# Substitutions in a nanobody directed at a Canna indica lectin domain

The surface covered by the starting nanobody lay on a jacalin-type lectin domain-containing protein from Canna indica. It comprised a glycine-rich loop near the N terminus and the neighbouring strands, all contacted by the binder's CDR3 loop.

Target sequence: MASEGVMPQGPWGGNRGDVWDMGTANHISNIRIYHIDVVNGISITYDNGQTFNQGQTSDLQFKELKLSDGEYVNKISGRFQYKFNENVILTQLSLATNKGQNIATPDQAGNTFSLTSEAGHKVVGFFGVTNKPSIALAAIGVNVMAT

Starting nanobody: QVQLVESGGGLVQAGDSLRLSCAASGRTSSIKSMAWFRQAPGKEREFVAAIIWSDGSTYYADSVRGRFTISKDNAKNTVNLRMNSLKSEDTAIYYCAAGTTDFSLLLKRARFYHYWGQGTQVTVSS

Computed backbone of the complex, before any changes:
């Protein structure tokens, strides 16, 4: 639309914590989802090598999505549930690409959400809420744009 | 497709009250929040007040808390802003906005409002 067609979608999850927003990127080259039994963090790498990190992104297991030229995320889904003294936390985050890659982690119960971006639209950035005091992602949303 | 139309702006004196209205029409079932923003000459647009449609929860900028009241009328798809004790720094174009999120942490951010009115001028003189 007026901002070159960038439109926020979501967020999904809990409404308590610190809000963050990576903005937009021309191309995201790598995404890691960090987890134990919840989604603890996310790391997003731009083409220029810069990395945007939220939540806990060290000393934890992760699933990784490496994106090639022309590859972008076009589906986001996941789950959220009350954890940590009744705060709502992401219990699963799933991402899929236009080239058939997907990752999803962890595999925990929760209320579901799903978004498939329209044909010719791509995820160009993430925003969300990081829970405190227990570091985890409370909510996630995406900035989408026409390709 | 949602259209928003503001009304009720005008010229008033400091200390006066004024009531703005915003009527929403079109495909309004997707609206989860409505808000007022304002923009003074030479300044960035700023948040004034918001209301979550489902539960009526209200949120205010610090500069207007206690003086302004946002309210809604579900039957008319209308949101109102009653502005009491107006000051010269309240002079601005007031914009009605509607969005599809009900996350309270995001309601003060203009980017989460997908539909905007044309604005109505409020001028407060001494």
């Amino acid at each position: 639309m007026a901002s070159e067609g960038v439109m926020p979608q979501g967020p999904w999850g809990g409404n308590r914590g610190d809000v963050w927003d990576m903005g937009t990127a021309n191309h995201i080259s790598n995404i890691r989802i960090y987890h134990i039994d919840v989604v603890n963090g996310i790391s997003i790498t731009y083409d220029n090598g810069q990395t945007f990190n939220q939540g806990q992104t060290s000393d934890l297991q992760f699933k990784e999505l490496k994106l090639s030229d022309g590859e972008y995320v076009n589906k986001i889904s996941g789950r959220f549930q009350y954890k940590f003294n009744e705060n709502v936390i992401l219990t699963q985050l799933s991402l899929a690409t236009n080239k058939g890659q997907n990752i999803a982690t962890p595999d925990q119960a929760g209320n579901t959400f799903s978004l498939t971006s329209e044909a010719g639209h791509k995820v160009v950035g993430f925003f969300g809420v990081t829970n405190k005091p227990s570091i985890a992602l409370a909510a996630i949303g995406v900035n989408v744009m026409a390709t | 497709q949602v259209q928003l139309v503001e009304s009720g702006g005008g010229l008033v004196q400091a200390g006066d009250s004024l009531r703005l209205s915003c009527a929403a029409s079109g495909r309004t079932s997707s609206i989860k929040s409505m808000a007022w923003f304002r923009q003074a000459p030479g300044k960035e647009r700023e948040f004034v007040a918001a209301i979550i449609w489902s539960d009526g929860s209200t949120y205010y900028a610090d500069s207007v808390r206690g003086r302004f009241t946002i309210s809604k009328d579900n039957a008319k798809n209308t949101v109102n802003l009653r502005m009491n004790s107006l000051k010269s720094e309240d002079t601005a174009i007031y914009y009605c906005a509607a969005g599809t999120t009900d996350f309270s942490l995001l309601l003060k951010r203009a980017r989460f409002y997908h539909y905007w009115g044309q604005g109505t001028q409020v001028t407060v003189s001494s």

All structures and binding outcomes described here were computed, and none was measured. Residues are numbered sequentially along each chain, without an antibody numbering scheme. Each design introduced one CDR3 substitution into the parent, meaning the best binder up to that point.

## Design 1: F112W

Binder F112 rested against target P8 and F127. Carrying F112W, the nanobody was predicted to bind more weakly than the parent. No reliable pose emerged, but the larger indole may have fitted this site less well.

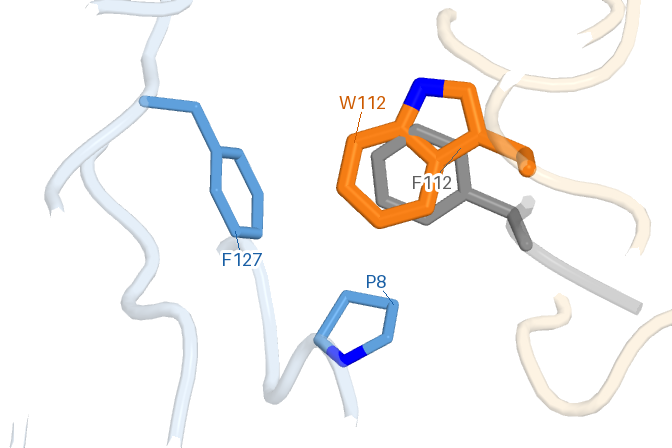
F112W is shown near target P8 and F127, with the old side chain in gray, the new one in orange and target residues in blue. The close-ups each come from a single predicted structure, whose polar contacts are dashed; the text counts only contacts that most of the models share.

## Design 2: F103V

Binder F103 lay along the target loop from P11 to N15 and reached A139. F103V was judged a large loss for predicted binding. The complex could not be modelled with confidence, suggesting that this parent depended on the ring's broad contact.

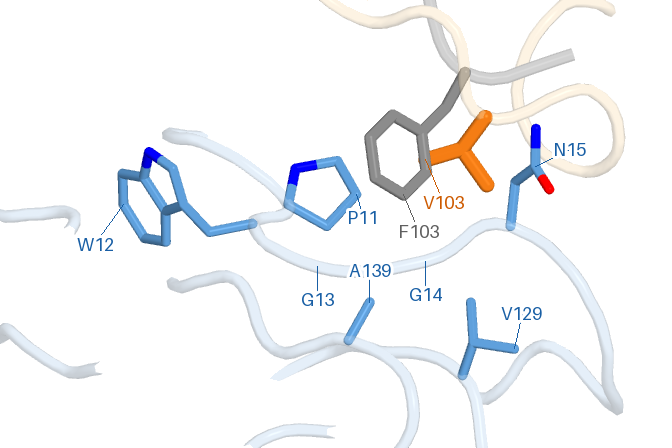
F103V is shown beside target P11 to N15, V129 and A139.

## Design 3: H114P

Binder H114 touched target M7. Relative to the parent, H114P left the computed association essentially unaltered and was not retained. Proline also lay against M7, apparently an even exchange in this setting.

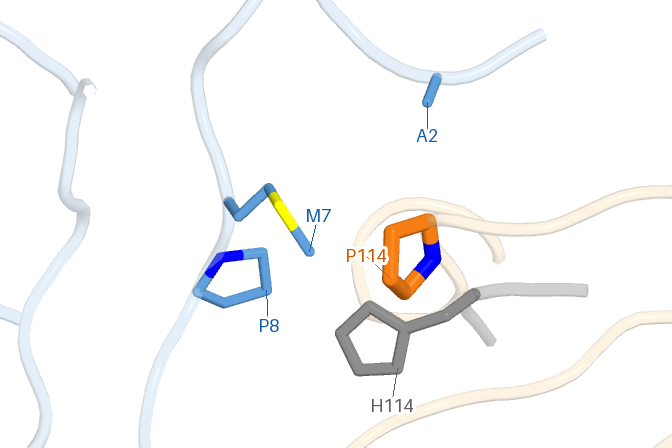
H114P is shown with target A2, M7 and P8.

## Design 4: L105H

Binder L105 contacted target N15, R16, V19 and V129, and its backbone hydrogen-bonded to N15. With L105H, the expected binding was weaker than the parent's. The pose was uncertain, although a polar imidazole would plausibly be a poor partner for the valines.

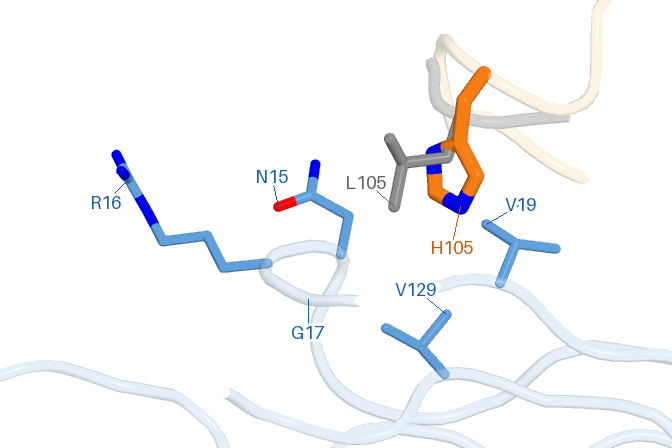
L105H is shown among target N15, R16, V19 and V129.

## Design 5: F103I

F103I replaced the binder ring spanning target P11 to N15 and A139. The predictions marked it as a severe loss. No dependable pose was obtained; hydrophobicity alone seemed unable to replace the ring in this parent.

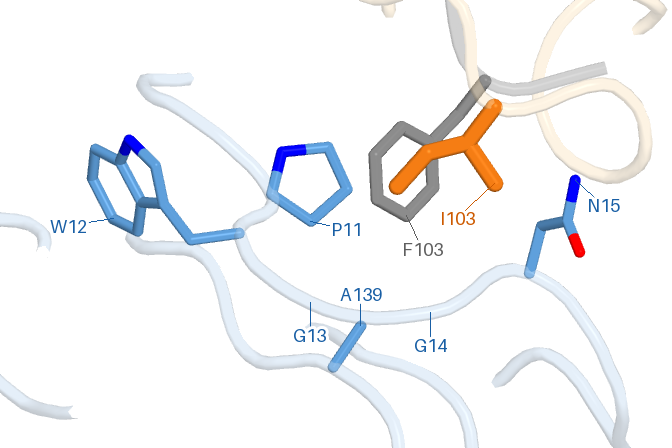
F103I is shown against target P11 to N15 and A139.

## Design 6: L106F

Binder L106 sat against target P11 and V19. L106F strengthened the modelled association and became the parent. Phenylalanine kept those partners and extended to target F127 and V129, while binder R109 lost touch with V19. The ring probably filled a hydrophobic patch that leucine had only partly covered.

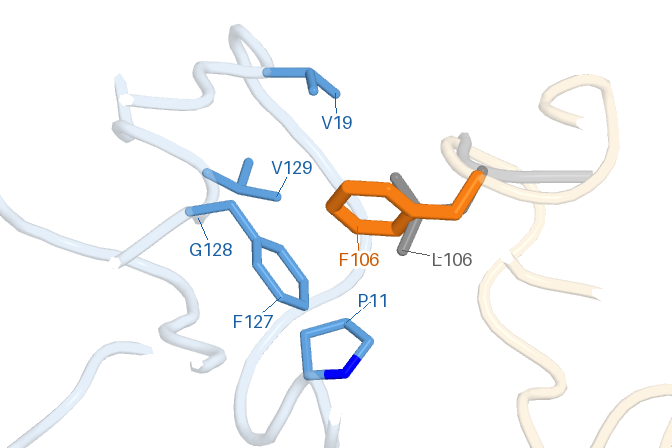
L106F is shown with target P11, V19, F127, G128 and V129.

## Design 7: F112W

In the L106F parent, binder F112 still met target P8 and F127. The design bearing F112W was predicted to be the weaker binder. Tryptophan preserved these contacts, and binder H114 and W116 gained contacts with target P8 and M1, respectively. The contacts therefore did not explain the decline.

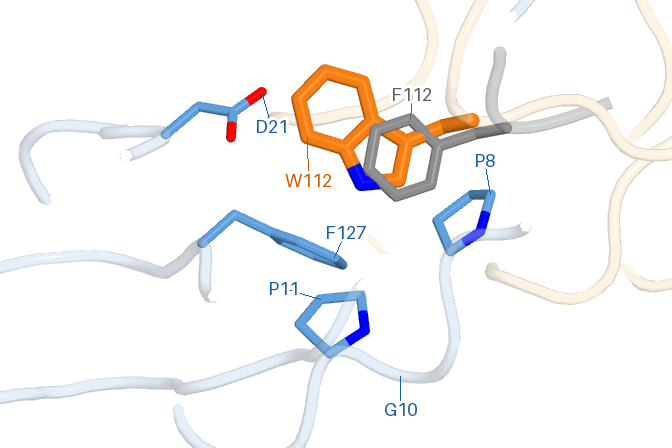
F112W is shown near target P8, P11, D21 and F127.

## Design 8: L105I

L105I altered the binder leucine adjoining target N15, R16, V19 and V129. In the calculations, it was a major setback for binding. No convincing pose was found. Since the residues are isomers, shape was the likely cause, with isoleucine branching closer to the backbone.

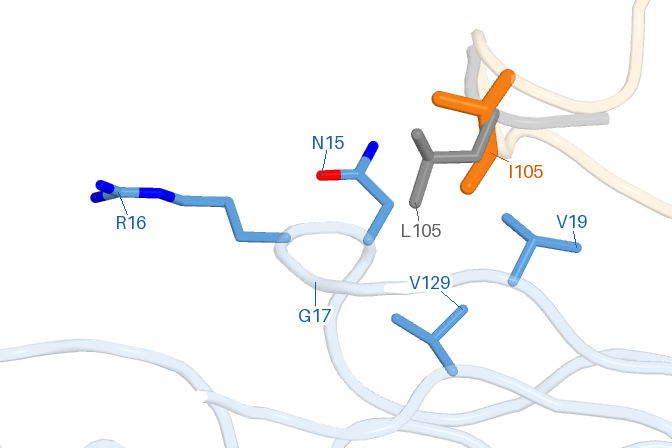
L105I is shown among target N15, R16, V19 and V129.

## Design 9: R111S

Binder R111 formed a salt bridge with target D21 and a hydrogen bond to N143. R111S weakened the predicted association. Serine merely grazed target P8, and binder F112 lost its own contact there. A short, neutral side chain presumably could not replace the reach and charge of arginine.

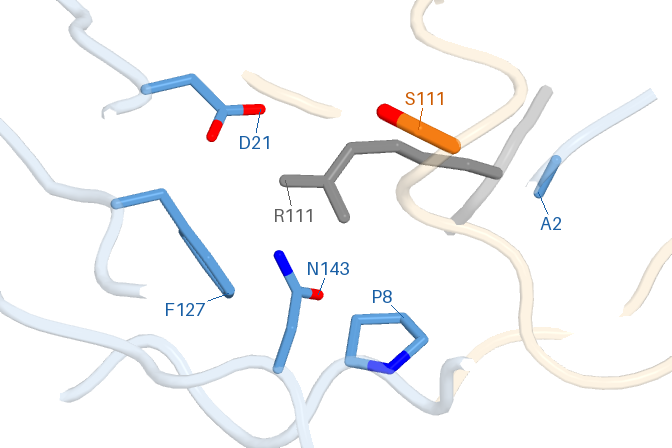
R111S is shown with target P8, D21, F127 and N143.

## Design 10: F103Y

Binder F103 now covered target P11 to N15. Carrying F103Y, the nanobody was expected to bind less well than the parent. Its placement was unresolved, but the added hydroxyl may have been hard to accommodate against the loop.

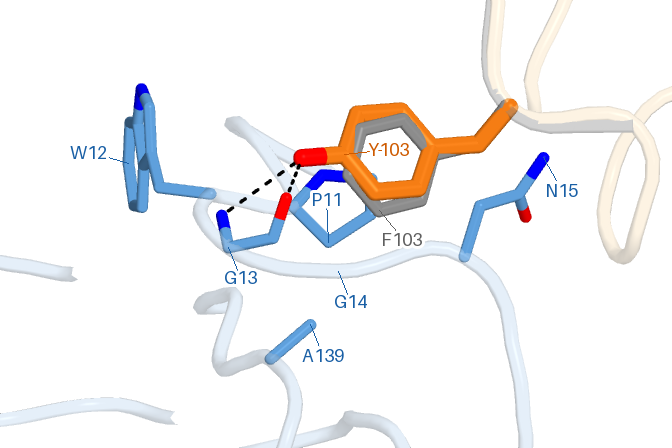
F103Y is shown beside target P11 to N15 and A139.

## Design 11: F103V

F103V removed the same ring from target P11 to N15, this time in the presence of binder F106. It was a gain for predicted binding, and L106F/F103V became the parent. Valine retained target P11, W12 and N15. Binder T101 and F112 gained contact with P11, and T101 also hydrogen-bonded to its backbone.

Only L106F distinguished this design from Design 2. Firmer anchoring by F106 may have made the ring at 103 dispensable, letting CDR3 settle differently around a smaller residue.

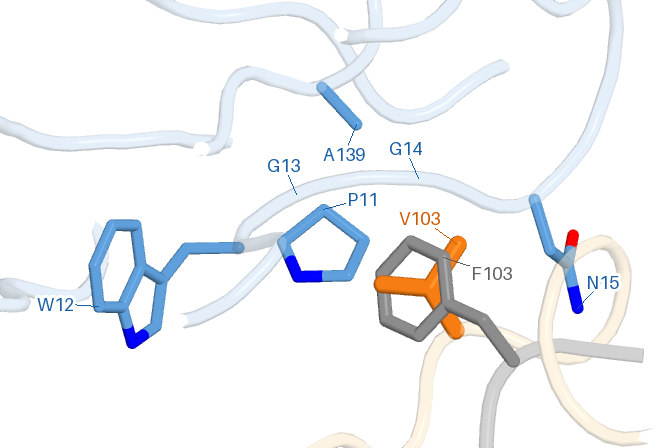
F103V is shown against target P11 to N15 and A139.

## Design 12: H114P

In this parent, binder H114 touched target M7 and hydrogen-bonded to the backbone of P8. H114P tightened the computed association, making L106F/F103V/H114P the parent. Proline gave up that bond but lay against M7 and P8.

Binder T100 gained a hydrogen bond to the target G10 backbone, T101 reached G10, and Y115 reached M7. Meanwhile, binder V103 left target W12, and R111 and F112 left P8. Proline's rigidity may have stabilised a CDR3 arrangement that was not favoured in Design 3, which lacked the other substitutions.

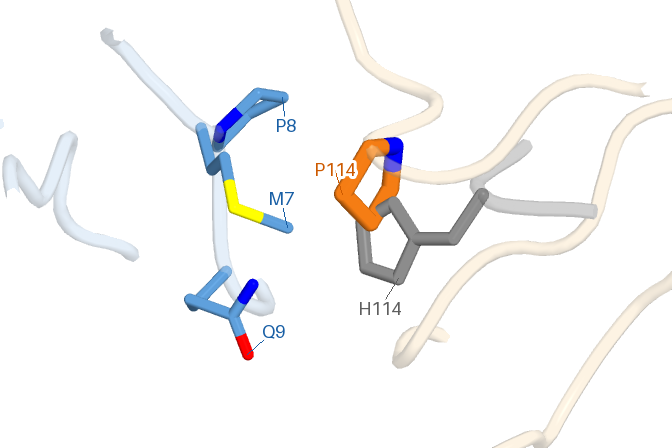
H114P is shown with target M7, P8 and Q9.

## Design 13: F106W

Binder F106 occupied the patch formed by target P11, V19, F127, G128 and V129. With F106W, the nanobody was predicted to be a far weaker binder. No credible pose resulted, suggesting that indole exceeded the space available.

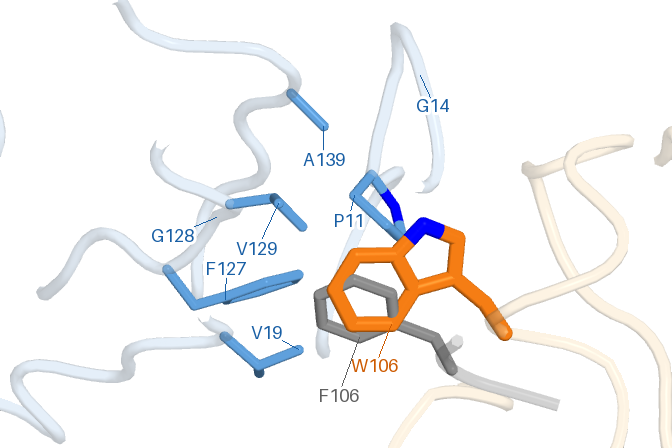
F106W is shown with target P11, V19 and F127 to V129.

## Design 14: T101W

Binder T101 contacted target G10 and P11 and hydrogen-bonded to the P11 backbone. T101W was a heavy loss for modelled binding. Tryptophan still touched both residues, and binder F112 gained target V19 and D21, but the hydrogen bond disappeared. Its loss, together with the added bulk, probably outweighed the new packing.

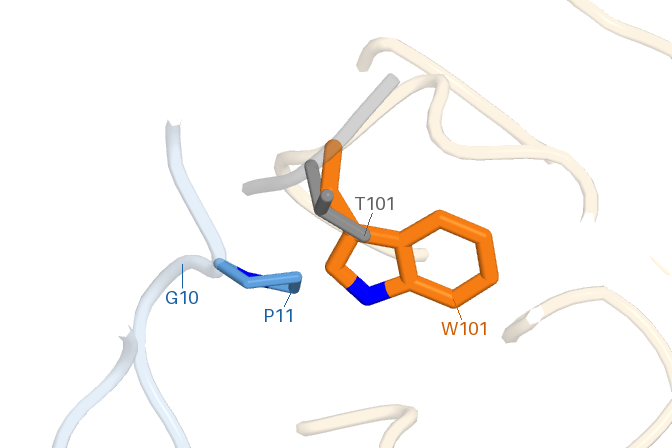
T101W is shown beside target G10 and P11.

## Design 15: R111I

Binder R111 remained paired with target D21 and N143. Relative to the parent, R111I sharply weakened the predicted association. The pose was indeterminate, but isoleucine, like serine, lacks the charge that probably mattered opposite D21.

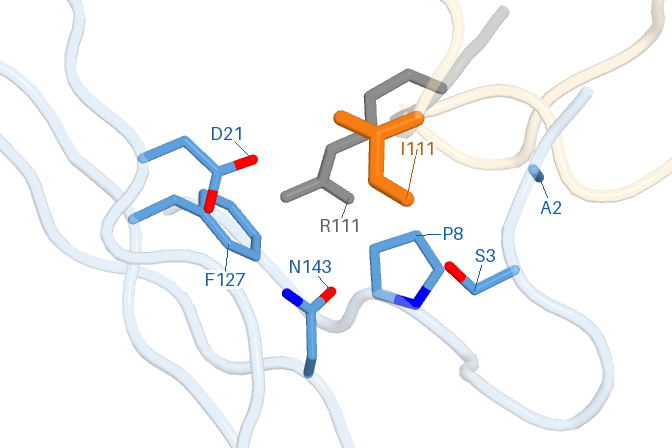
R111I is shown with target P8, D21, F127 and N143.

## Design 16: L105Y

Binder L105 now nestled against target N15, V19 and V129. Carrying L105Y, the design was expected to bind much more weakly. It yielded no trustworthy pose. Together with histidine and isoleucine, tyrosine pointed to a site closely matched to leucine's shape.

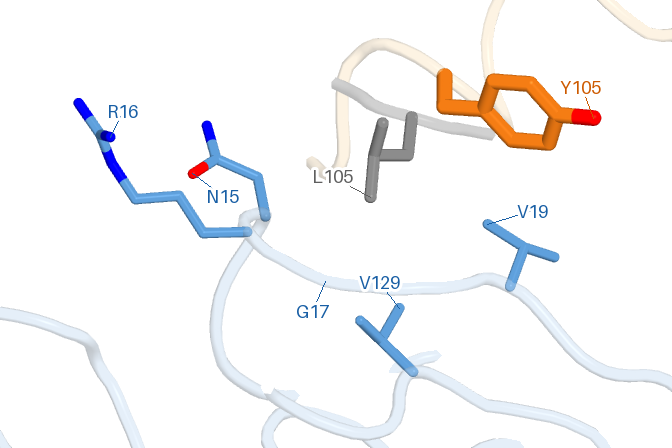
L105Y is shown laid onto the earlier design's pose, near target N15, R16, V19 and V129.

## Design 17: V103F

Binder V103 touched target P11 and N15, and V103F restored the original residue. The reversion was a large loss for computed binding. The ring again spanned P11 to N15, the backbones of binder S104 and L105 hydrogen-bonded to N15, and binder R109 returned to target V19. However, binder T100 and T101 lost their hydrogen bonds to the G10 and P11 backbone, and T101 left G10. The ring apparently competed with a more favourable seating of the threonines.

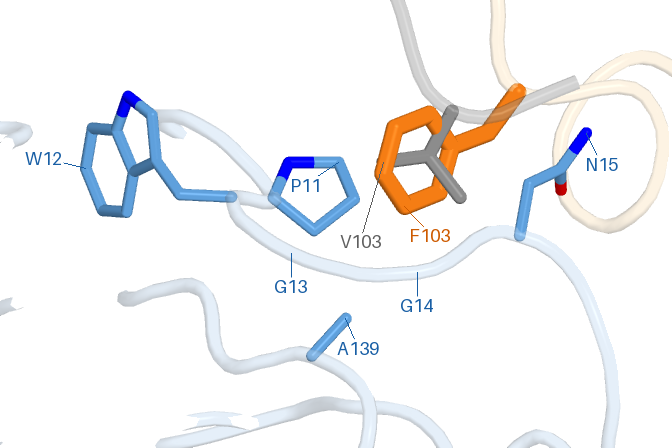
V103F is shown against target P11 to N15 and A139.

## Preferences of the target surface

The best design overall carried F103V/L106F/H114P. It was predicted to bind far better than the starting nanobody, and its interface was modelled with moderate confidence.

Final nanobody: QVQLVESGGGLVQAGDSLRLSCAASGRTSSIKSMAWFRQAPGKEREFVAAIIWSDGSTYYADSVRGRFTISKDNAKNTVNLRMNSLKSEDTAIYYCAAGTTDVSLFLKRARFYPYWGQGTQVTVSS

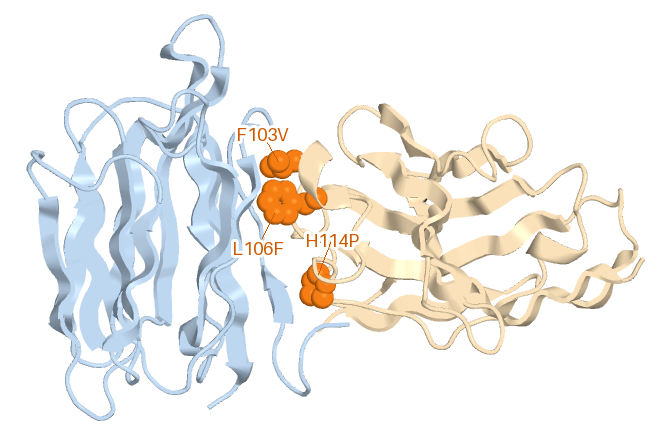
The whole final complex is shown with the target in pale blue, the binder in pale orange and the side chains that differ from the start as orange spheres.

The predictions favoured a hydrophobic core of closely specified shape: leucine at binder position 105 against target N15, V19 and V129, phenylalanine at 106 over P11, V19 and F127 to V129, and phenylalanine at 112 beside F127. They also favoured arginine at 111, opposite target D21 and N143, and a small hydrogen-bonding threonine at 101, against the P11 backbone. Binder T100 and S104 added hydrogen bonds to target G10 and N15, and R27 in CDR1 formed a salt bridge with target E118, although these positions were never varied.

Other preferences depended on context. Valine at 103 was favoured only once F106 was present, and proline at 114, against target M7 and P8, only in the parent carrying both. The predictions argued against tryptophan at 101, 106 or 112, rings or β-branching at 105, loss of the charge at 111, and a return to an aromatic ring at 103 once the threonines were seated against the target loop.